The target is a SHOCT domain-containing protein from Flavobacteriaceae.

Target sequence: MKNSLLTLFLFSCTFIYSQTLTFDEVSKAEKKKEIKSKFSEYKAENGEVFKVGESITIGSPSSNSENYQFIIETDGWTSSQRAGLGARDYNAEIIKFKITGTKRAGYEVMAVCKTKGGVFRYWINIESAIKNGEIITSQLSRAEAITKLKEAKDLLDLEMMTQEEYDKLKKELEPIIRGKN

Starting minibinder sequence: GTVIVEVDLGGREVYIPVDVNGDSRDEAENFLQMALSVYMDDDDDDDFDFVLAYAKQKLRDLLAAQ

Folding the sequences together gives this model.
Amino acid sequence: MKNSLLTLFLFSCTFIYSQTLTFDEVSKAEKKKEIKSKFSEYKAENGEVFKVGESITIGSPSSNSENYQFIIETDGWTSSQRAGLGARDYNAEIIKFKITGTKRAGYEVMAVCKTKGGVFRYWINIESAIKNGEIITSQLSRAEAITKLKEAKDLLDLEMMTQEEYDKLKKELEPIIRGKN
Amino acid sequence: GTVIVEVDLGGREVYIPVDVNGDSRDEAENFLQMALSVYMDDDDDDDFDFVLAYAKQKLRDLLAAQ
């Protein structure tokens, strides 16, 4: 009797889907070619997994300007500029990932995402955007929470953030910094 | 202000606008790196490193010419 057809079908599905690049693999690489070039998922330092076909929600710019520091808008050929406030709150569908950087500067993963239309794309430097709050994620690492609170304290001391705003942020970040439970 | 970094990529010129008032030097150089990563996404590390170093030096020269 022929039971092998069902078994073969199940095994082929299992072997196809291991195409995840992790932050640890990128951070340990000595050369760009050591980093796999074909992957459909990226696992960030904070544990969040980004997948081709899913979207990244763009948050607020992290600079004093109305432009994002870690998100560029580009035609892929000659025209690049920082993303402007038009990107705010946009759910940017991930088309692919790209490895950028050098051994000396460090390698990073960029998500290449659709824009609202045309030939332009958003290129999002994932780790830097997370650390600086330019994209919205469901997970925040302890290190990122500490950095965020330190920056808020500096703004409070400079009278660029109110005590009420600081206290609210501190209340949100303390469970992450002190540990769950 | 905005400083325009012009880079020749083998027969095409690209113009990378860099905001030097709102950004630290490291942030401005990071934007140069991101833009060049788009334009040179298939280039090898040595070519990319050379062009990036060239672009960073042009930025420094433009800032010093004030």
């Amino acid at each position: 009797m022929k039971n092998s057809l069902l078994t073969l079908f199940l095994f082929s599905c299992t072997f196809i889907y291991s195409q995840t690049l992790t932050f640890d693999e990128v951070s340990k690489a000595e050369k760009k070619k050591e980093i796999k070039s074909k992957f459909s998922e990226y696992k960030a330092e904070n544990g969040e997994v980004f997948k081709v076909g899913e979207s990244i929600t763009i948050g607020s710019p992290s600079s004093n300007s109305e432009n994002y520091q870690f998100i560029i808008e580009t035609d892929g050929w000659t025209s690049s500029q920082r993303a402007g406030l038009g990107a705010r709150d946009y759910n940017a569908e991930i088309i692919k990932f790209k490895i950028t950087g050098t051994k000396r500067a460090g390698y990073e993963v960029m998500a290449v995402c659709k824009t609202k239309g045309g030939v332009f794309r958003y290129w999002i430097n994932i780790e830097s955007a997370i650390k600086n709050g330019e994209i919205i994620t469901s997970q925040l690492s302890r290190a990122e929470a500490i950095t965020k609170l330190k920056e808020a304290k500096d703004l409070l001391d400079l009278e660029m953030m109110t005590q009420e705003e600081y206290d609210k942020l501190k209340k949100e970040l303390e469970p992450i910094i002190r540990g769950k439970n | 202000g905005t400083v325009i970094v012009e880079v020749d990529l083998g027969g095409r010129e690209v113009y990378i606008p860099v905001d030097v008032n709102g950004d630290s030097r490291d942030e401005a150089e990071n934007f140069l790196q991101m833009a060049l990563s788009v334009y040179m996404d298939d280039d090898d590390d040595d070519d990319f490193d050379f062009v990036l170093a060239y672009a960073k030096q042009k930025l420094r020269d433009l800032l010093a010419a004030q």

All structures and binding outcomes here are predicted by computation, and none has been measured.

## Variant 1: F31S

F31S is computed to be unfavorable. Phe31, on the binder's first helix, rests against the target's Ile72, Gln81 and Arg82, whereas serine reaches only Arg82. The binder's Tyr39 also loses a hydrogen bond to target Ser80. A small polar side chain probably leaves too much of this strand surface uncovered. The starting design remains the baseline.

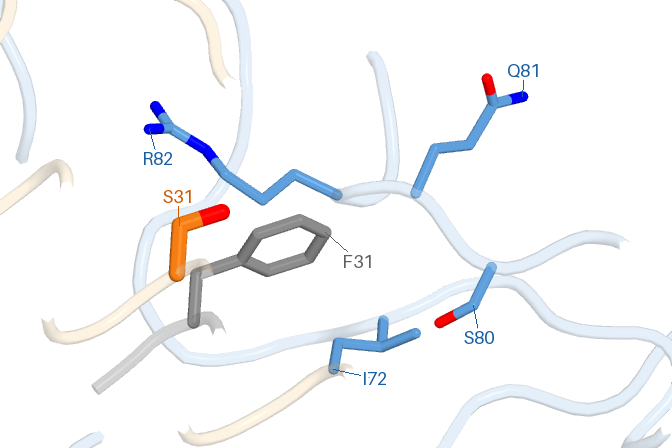
F31S beside target Ile72, Ser80, Gln81 and Arg82, with the old side chain in gray, the new one in orange and target residues in blue. Only one of the repeated predictions is pictured each time, with dashes for its possible hydrogen bonds; the text follows the consensus of the predictions, so the two can differ.

## Variant 2: D45E

D45E, on the binder's second helix, is computed to be favorable. Aspartate hydrogen-bonds to the target's Tyr107 and the backbone of Lys32. Glutamate keeps both bonds, adds one to the backbone of target Lys103, and lies against Thr102 and Tyr107. Its extra methylene may supply the reach for that loop. This variant becomes the baseline.

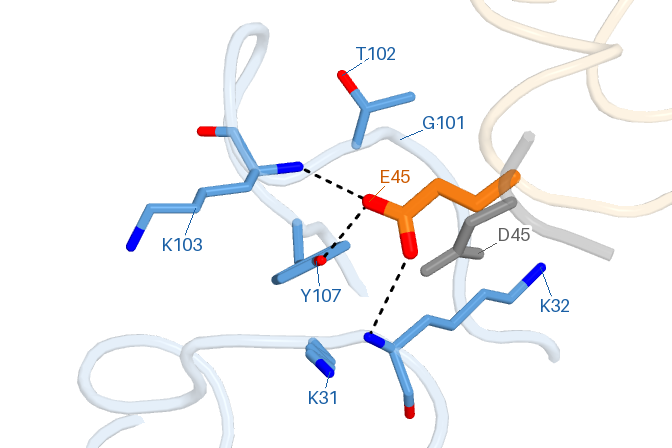
D45E among target Lys32, Thr102, Lys103 and Tyr107.

## Variant 3: D23Q, E27Q, D49E

Together, D23Q, E27Q and D49E are computed to be favorable. In a binder loop, Gln23 trades aspartate's salt bridge with target Arg82 for hydrogen bonds to Gln69 and Arg82. On the first helix, Gln27 stays against target Gln69 and gains a backbone hydrogen bond with Arg82. On the second, Glu49 still touches target Thr102 but gives up a salt bridge to Arg104.

Neutral amides both donate and accept hydrogen bonds, which may suit this polar patch, though no mutation can be credited separately. All three are carried forward.

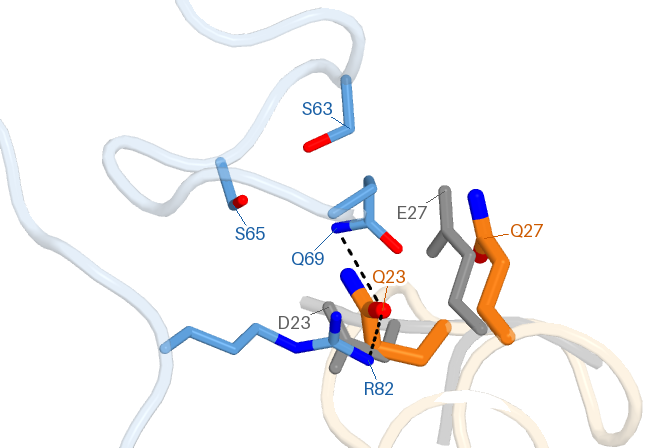
D23Q and E27Q near target Ser63, Ser65, Gln69 and Arg82.

## Variant 4: D19A

The effect of D19A is computed to be strongly unfavorable. Asp19, on the binder's second strand, only grazes target Asn67, and alanine only grazes Arg82. Elsewhere, binder Asp41 stops packing against target Lys98. These small shifts do not explain so large a penalty. Asp19 stays.

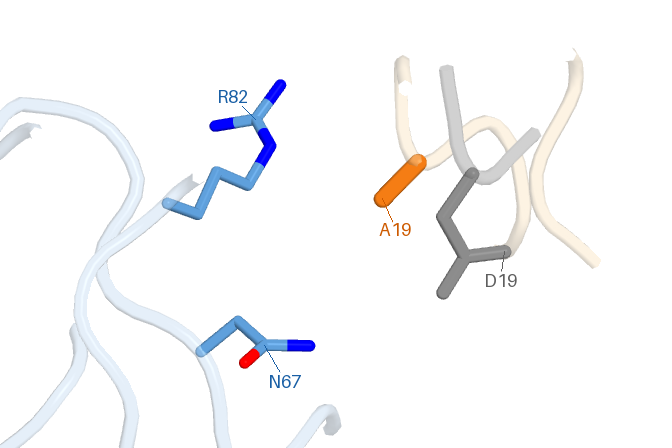
D19A with target Asn67 and Arg82.

## Variant 5: S37G

S37G is computed to be about neutral. Ser37, on the binder's first helix, sits against target Thr100, which glycine hardly reaches. Binder Asn30 loses its hydrogen bond to the target's Gln69 backbone, while binder Asp41 gains a backbone hydrogen bond with Lys32. The serine appears dispensable, but the baseline is unchanged.

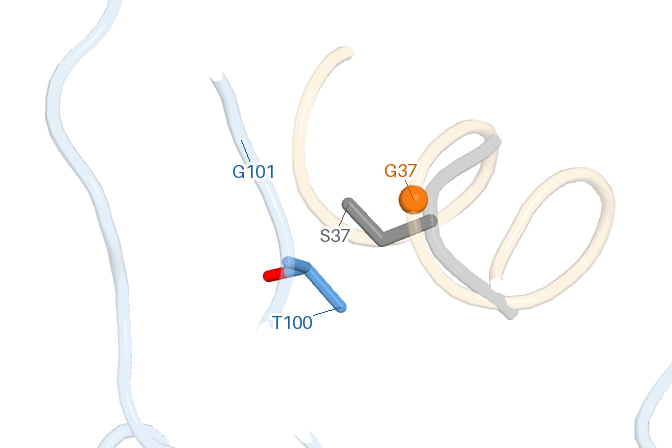
S37G next to target Thr100 and Gly101.

## Variant 6: Y15S, S37G, D41H

Combining Y15S, S37G and D41H is computed to be favorable. Binder position 15 has only glancing contact with target Thr78 before and after, and Gly37 again withdraws from Thr100. In a binder loop, His41 gives up aspartate's salt bridge to target Lys98 but still packs there, adding contact with Trp123 and a backbone hydrogen bond with Lys32.

A ring lying against tryptophan is a plausible source of the gain, especially as S37G alone was neutral, but D41H is not isolated. All three mutations enter the baseline.

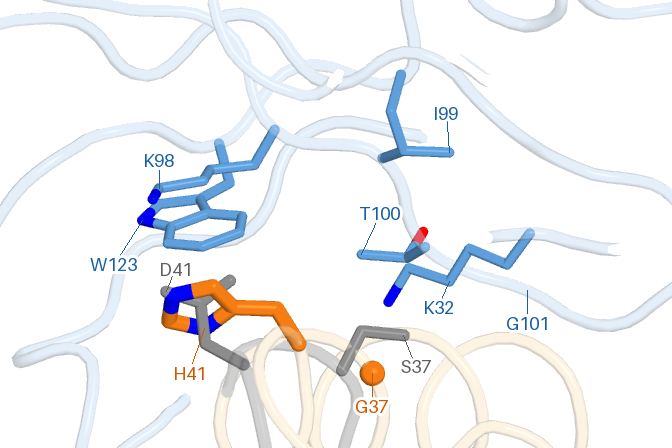
D41H and S37G with target Lys32, Lys98, Thr100 and Trp123.

## Variant 7: Q23E, A35I, V38L

Q23E, A35I and V38L are jointly computed to be strongly unfavorable. Binder Glu23 forms a salt bridge with target Arg82 but loses the hydrogen bond to Gln69. On the binder's first helix, Ile35 presses against target Ile72 and Ser80, which alanine only brushed, and Leu38 keeps Thr74 and Trp123 but loses Gly76.

Binder Phe31 meanwhile loses Ile72 and Ser80, so the added bulk may be displacing the helix. None of the mutations is kept.

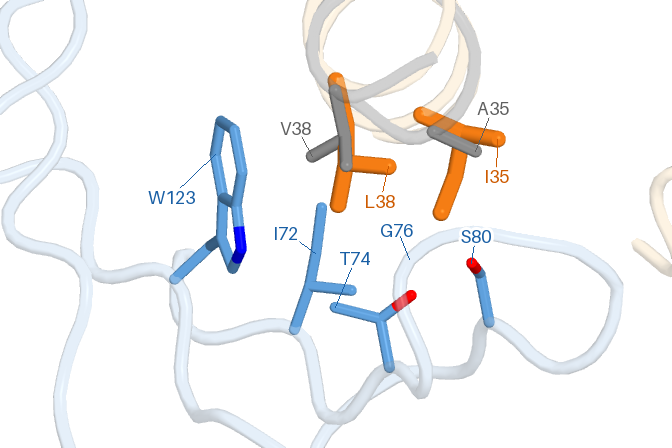
V38L and A35I facing target Ile72, Thr74, Gly76, Ser80 and Trp123.

## Variant 8: D19A, A28M, D43Y

With D19A, A28M and D43Y, predicted binding is essentially unchanged. Binder Ala19 and Tyr43 make no lasting target contact, and Met28 skims target Arg82 as alanine did. Binder Gln23 loses its hydrogen bond to target Gln69.

The earlier D19A penalty does not recur, so it seems to depend on the surrounding sequence, in a way the contacts do not reveal. The baseline stands.

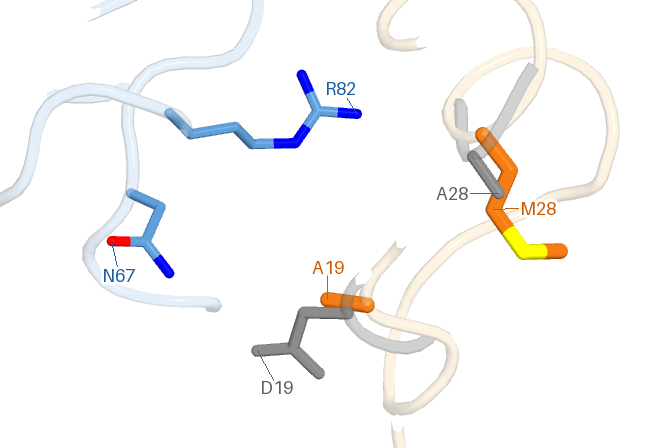
D19A and A28M near target Asn67 and Arg82.

## Variant 9: R12H, A28E, V38H

The set R12H, A28E and V38H is computed to be highly unfavorable. In a binder loop, His12 still lies against target Trp77 but lacks arginine's hydrogen bond to its backbone. Binder Glu28 makes no steady contact. Binder His38 hydrogen-bonds to target Thr74 and touches Trp123, but loses Gly76.

Both large losses involving position 38 put a bigger side chain there, which suggests limited room, although other mutations came along each time. The variant is dropped.

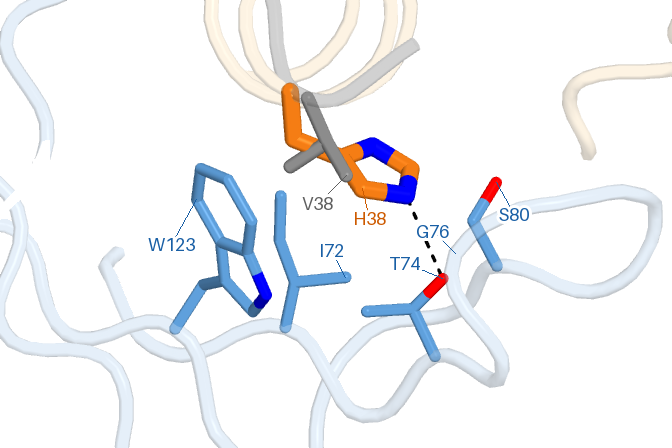
V38H with target Thr74, Gly76 and Trp123.

## Variant 10: Q23N, F31H, F48L

As a group, Q23N, F31H and F48L are computed to be unfavorable. The binder's shorter Asn23 loses the hydrogen bonds to target Gln69 and Arg82. Binder His31 keeps Arg82 but loses Ile72, Ser80 and Gln81, while Leu48 covers target Gly101 and Thr102 as phenylalanine did.

The result echoes F31S and fits a preference for a large nonpolar ring at position 31, though Asn23 may share the cost. The baseline is retained.

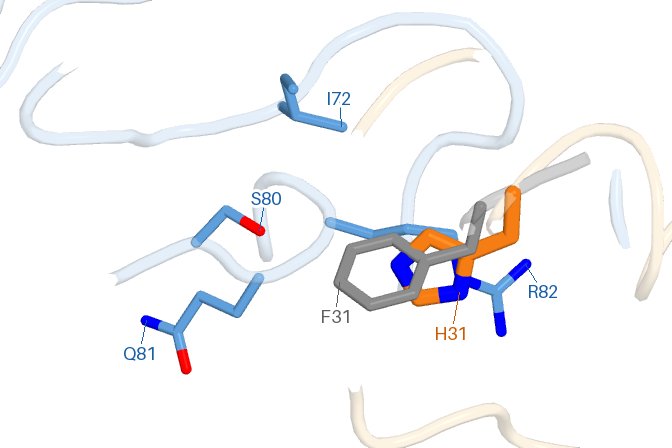
F31H beside target Ile72, Ser80, Gln81 and Arg82.

## Variant 11: A35D, Y39E, E45L

A35D, Y39E and E45L are computed to be severely unfavorable, and the binder can no longer be placed reliably on the target. In the baseline, Tyr39 on the binder's first helix lies along target Gly76, Trp77, Thr78 and Ser80, and hydrogen-bonds to Ser80 and the backbone from Thr78 to Ser80.

Glutamate lacks that ring, leucine cannot make binder Glu45's side-chain hydrogen bonds, and binder Asp35 would put a charge near target Ile72. Any of these could contribute, and none is adopted.

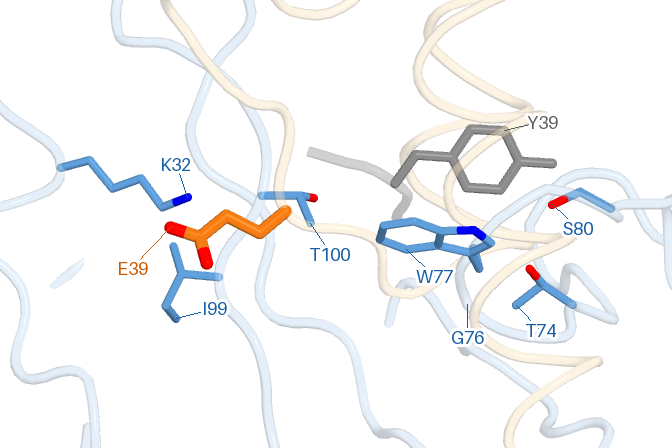
Y39E, with the variant laid onto the earlier design's pose, near target Gly76, Trp77 and Ser80.

## Variant 12: V14L

V14L makes little computed difference. Either side chain on the binder's second strand rests on target Thr78, so the extra carbon seems to add little. Binder Asp19 and Gln23 gain contacts with target Arg82 without a clear benefit. Val14 stays.

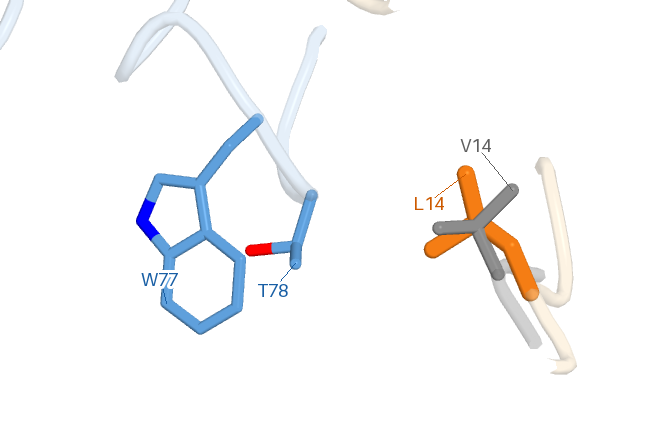
V14L beside target Trp77 and Thr78.

## Variant 13: V38A, E45D, F48Y

The net effect of V38A, E45D and F48Y is computed to be neutral. Binder Ala38 keeps target Thr74 and Trp123 but loses Gly76. Binder Asp45 loses target Thr102 and Lys103 while holding its hydrogen bonds to Lys32 and Tyr107, and Tyr48 covers Gly101 and Thr102 as before.

Binder Met34 gains contact with target Ile72 and Met110, perhaps offsetting the reversal of D45E. The baseline does not change.

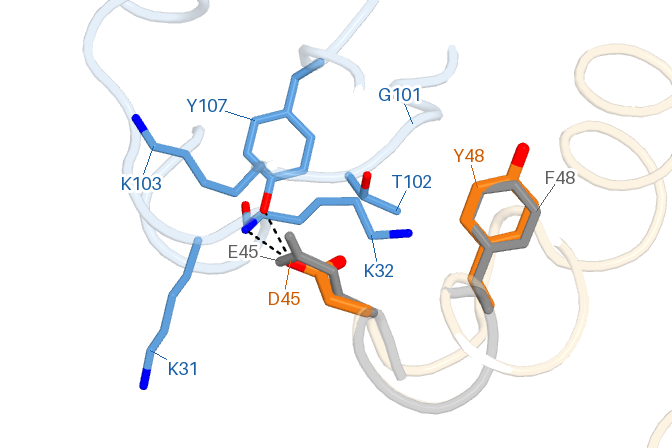
E45D and F48Y with target Lys32, Gly101, Thr102, Lys103 and Tyr107.

## Variant 14: R12G, A28L, V38A

R12G, A28L and V38A leave predicted binding about level. Binder Gly12 loses contact with target Trp77, Leu28 only brushes Arg82, and Ala38 packs against Trp123 alone. Binder Met34 again reaches target Ile72 and Met110.

Arg12 thus appears dispensable here, making its lost hydrogen bond a weak explanation for variant 9. Position 38 seems to tolerate shrinking better than growing. The mutations are not carried forward.

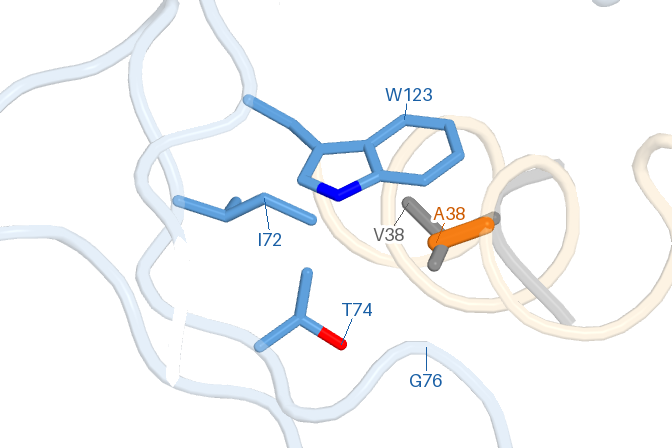
V38A facing target Ile72, Thr74, Gly76 and Trp123.

## Variant 15: Q27W, E45P, E49Q

Q27W, E45P and E49Q together are computed to be unfavorable. Binder Trp27 spreads over target Ser63, Ser65, Asn67, Gln69 and Arg82, and Gln49 adds a hydrogen bond to Thr102. However, binder Pro45 makes none of glutamate's hydrogen bonds, and binder Gln23 and Asn30 lose theirs around target Gln69.

The wider contact apparently fails to repay those losses, and proline may also strain the helix. The baseline holds.

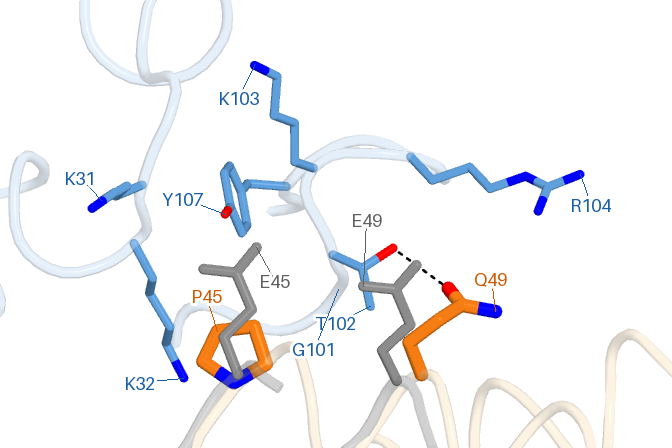
E45P and E49Q near target Lys32, Thr102, Lys103 and Tyr107.

## What the target wants

The best design is variant 6, which carries Y15S, D23Q, E27Q, S37G, D41H, D45E and D49E. It is predicted to bind far better than the starting design, with a confidently modelled interface.

Final sequence: GTVIVEVDLGGREVSIPVDVNGQSRDQAENFLQMALGVYMHDDDEDDFEFVLAYAKQKLRDLLAAQ

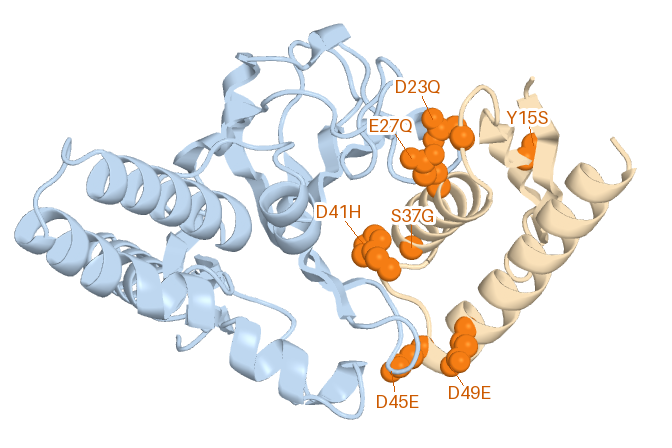
The final complex, with the target in pale blue, the binder in pale orange and side chains that differ from the start as orange spheres.

The predictions favor a first helix with phenylalanine at binder position 31, covering target Ile72 and Ser80 to Arg82, and a compact valine or alanine at 38, against Trp123. Binder Tyr39 combines packing and hydrogen bonding from target Gly76 to Ser80 and looks worth keeping, though it was never changed alone.

Around this core, they favor an acidic residue at binder position 45, preferably glutamate, to hydrogen-bond with target Lys32, Lys103 and Tyr107. Glutamines at binder positions 23 and 27 suit target Gln69 and Arg82, and histidine at 41 suits Lys98 and Trp123, although each arrived with other mutations. Binder positions 12, 14 and 37 appear more forgiving.

The predictions argue against polar replacements for binder Phe31 and, less certainly, against bulk or charge at 35, larger residues at 38, and side chains at 45 that cannot hydrogen-bond. Removing binder Asp19 is risky in some contexts. Added salt bridges or a wider footprint do not by themselves ensure better predicted binding.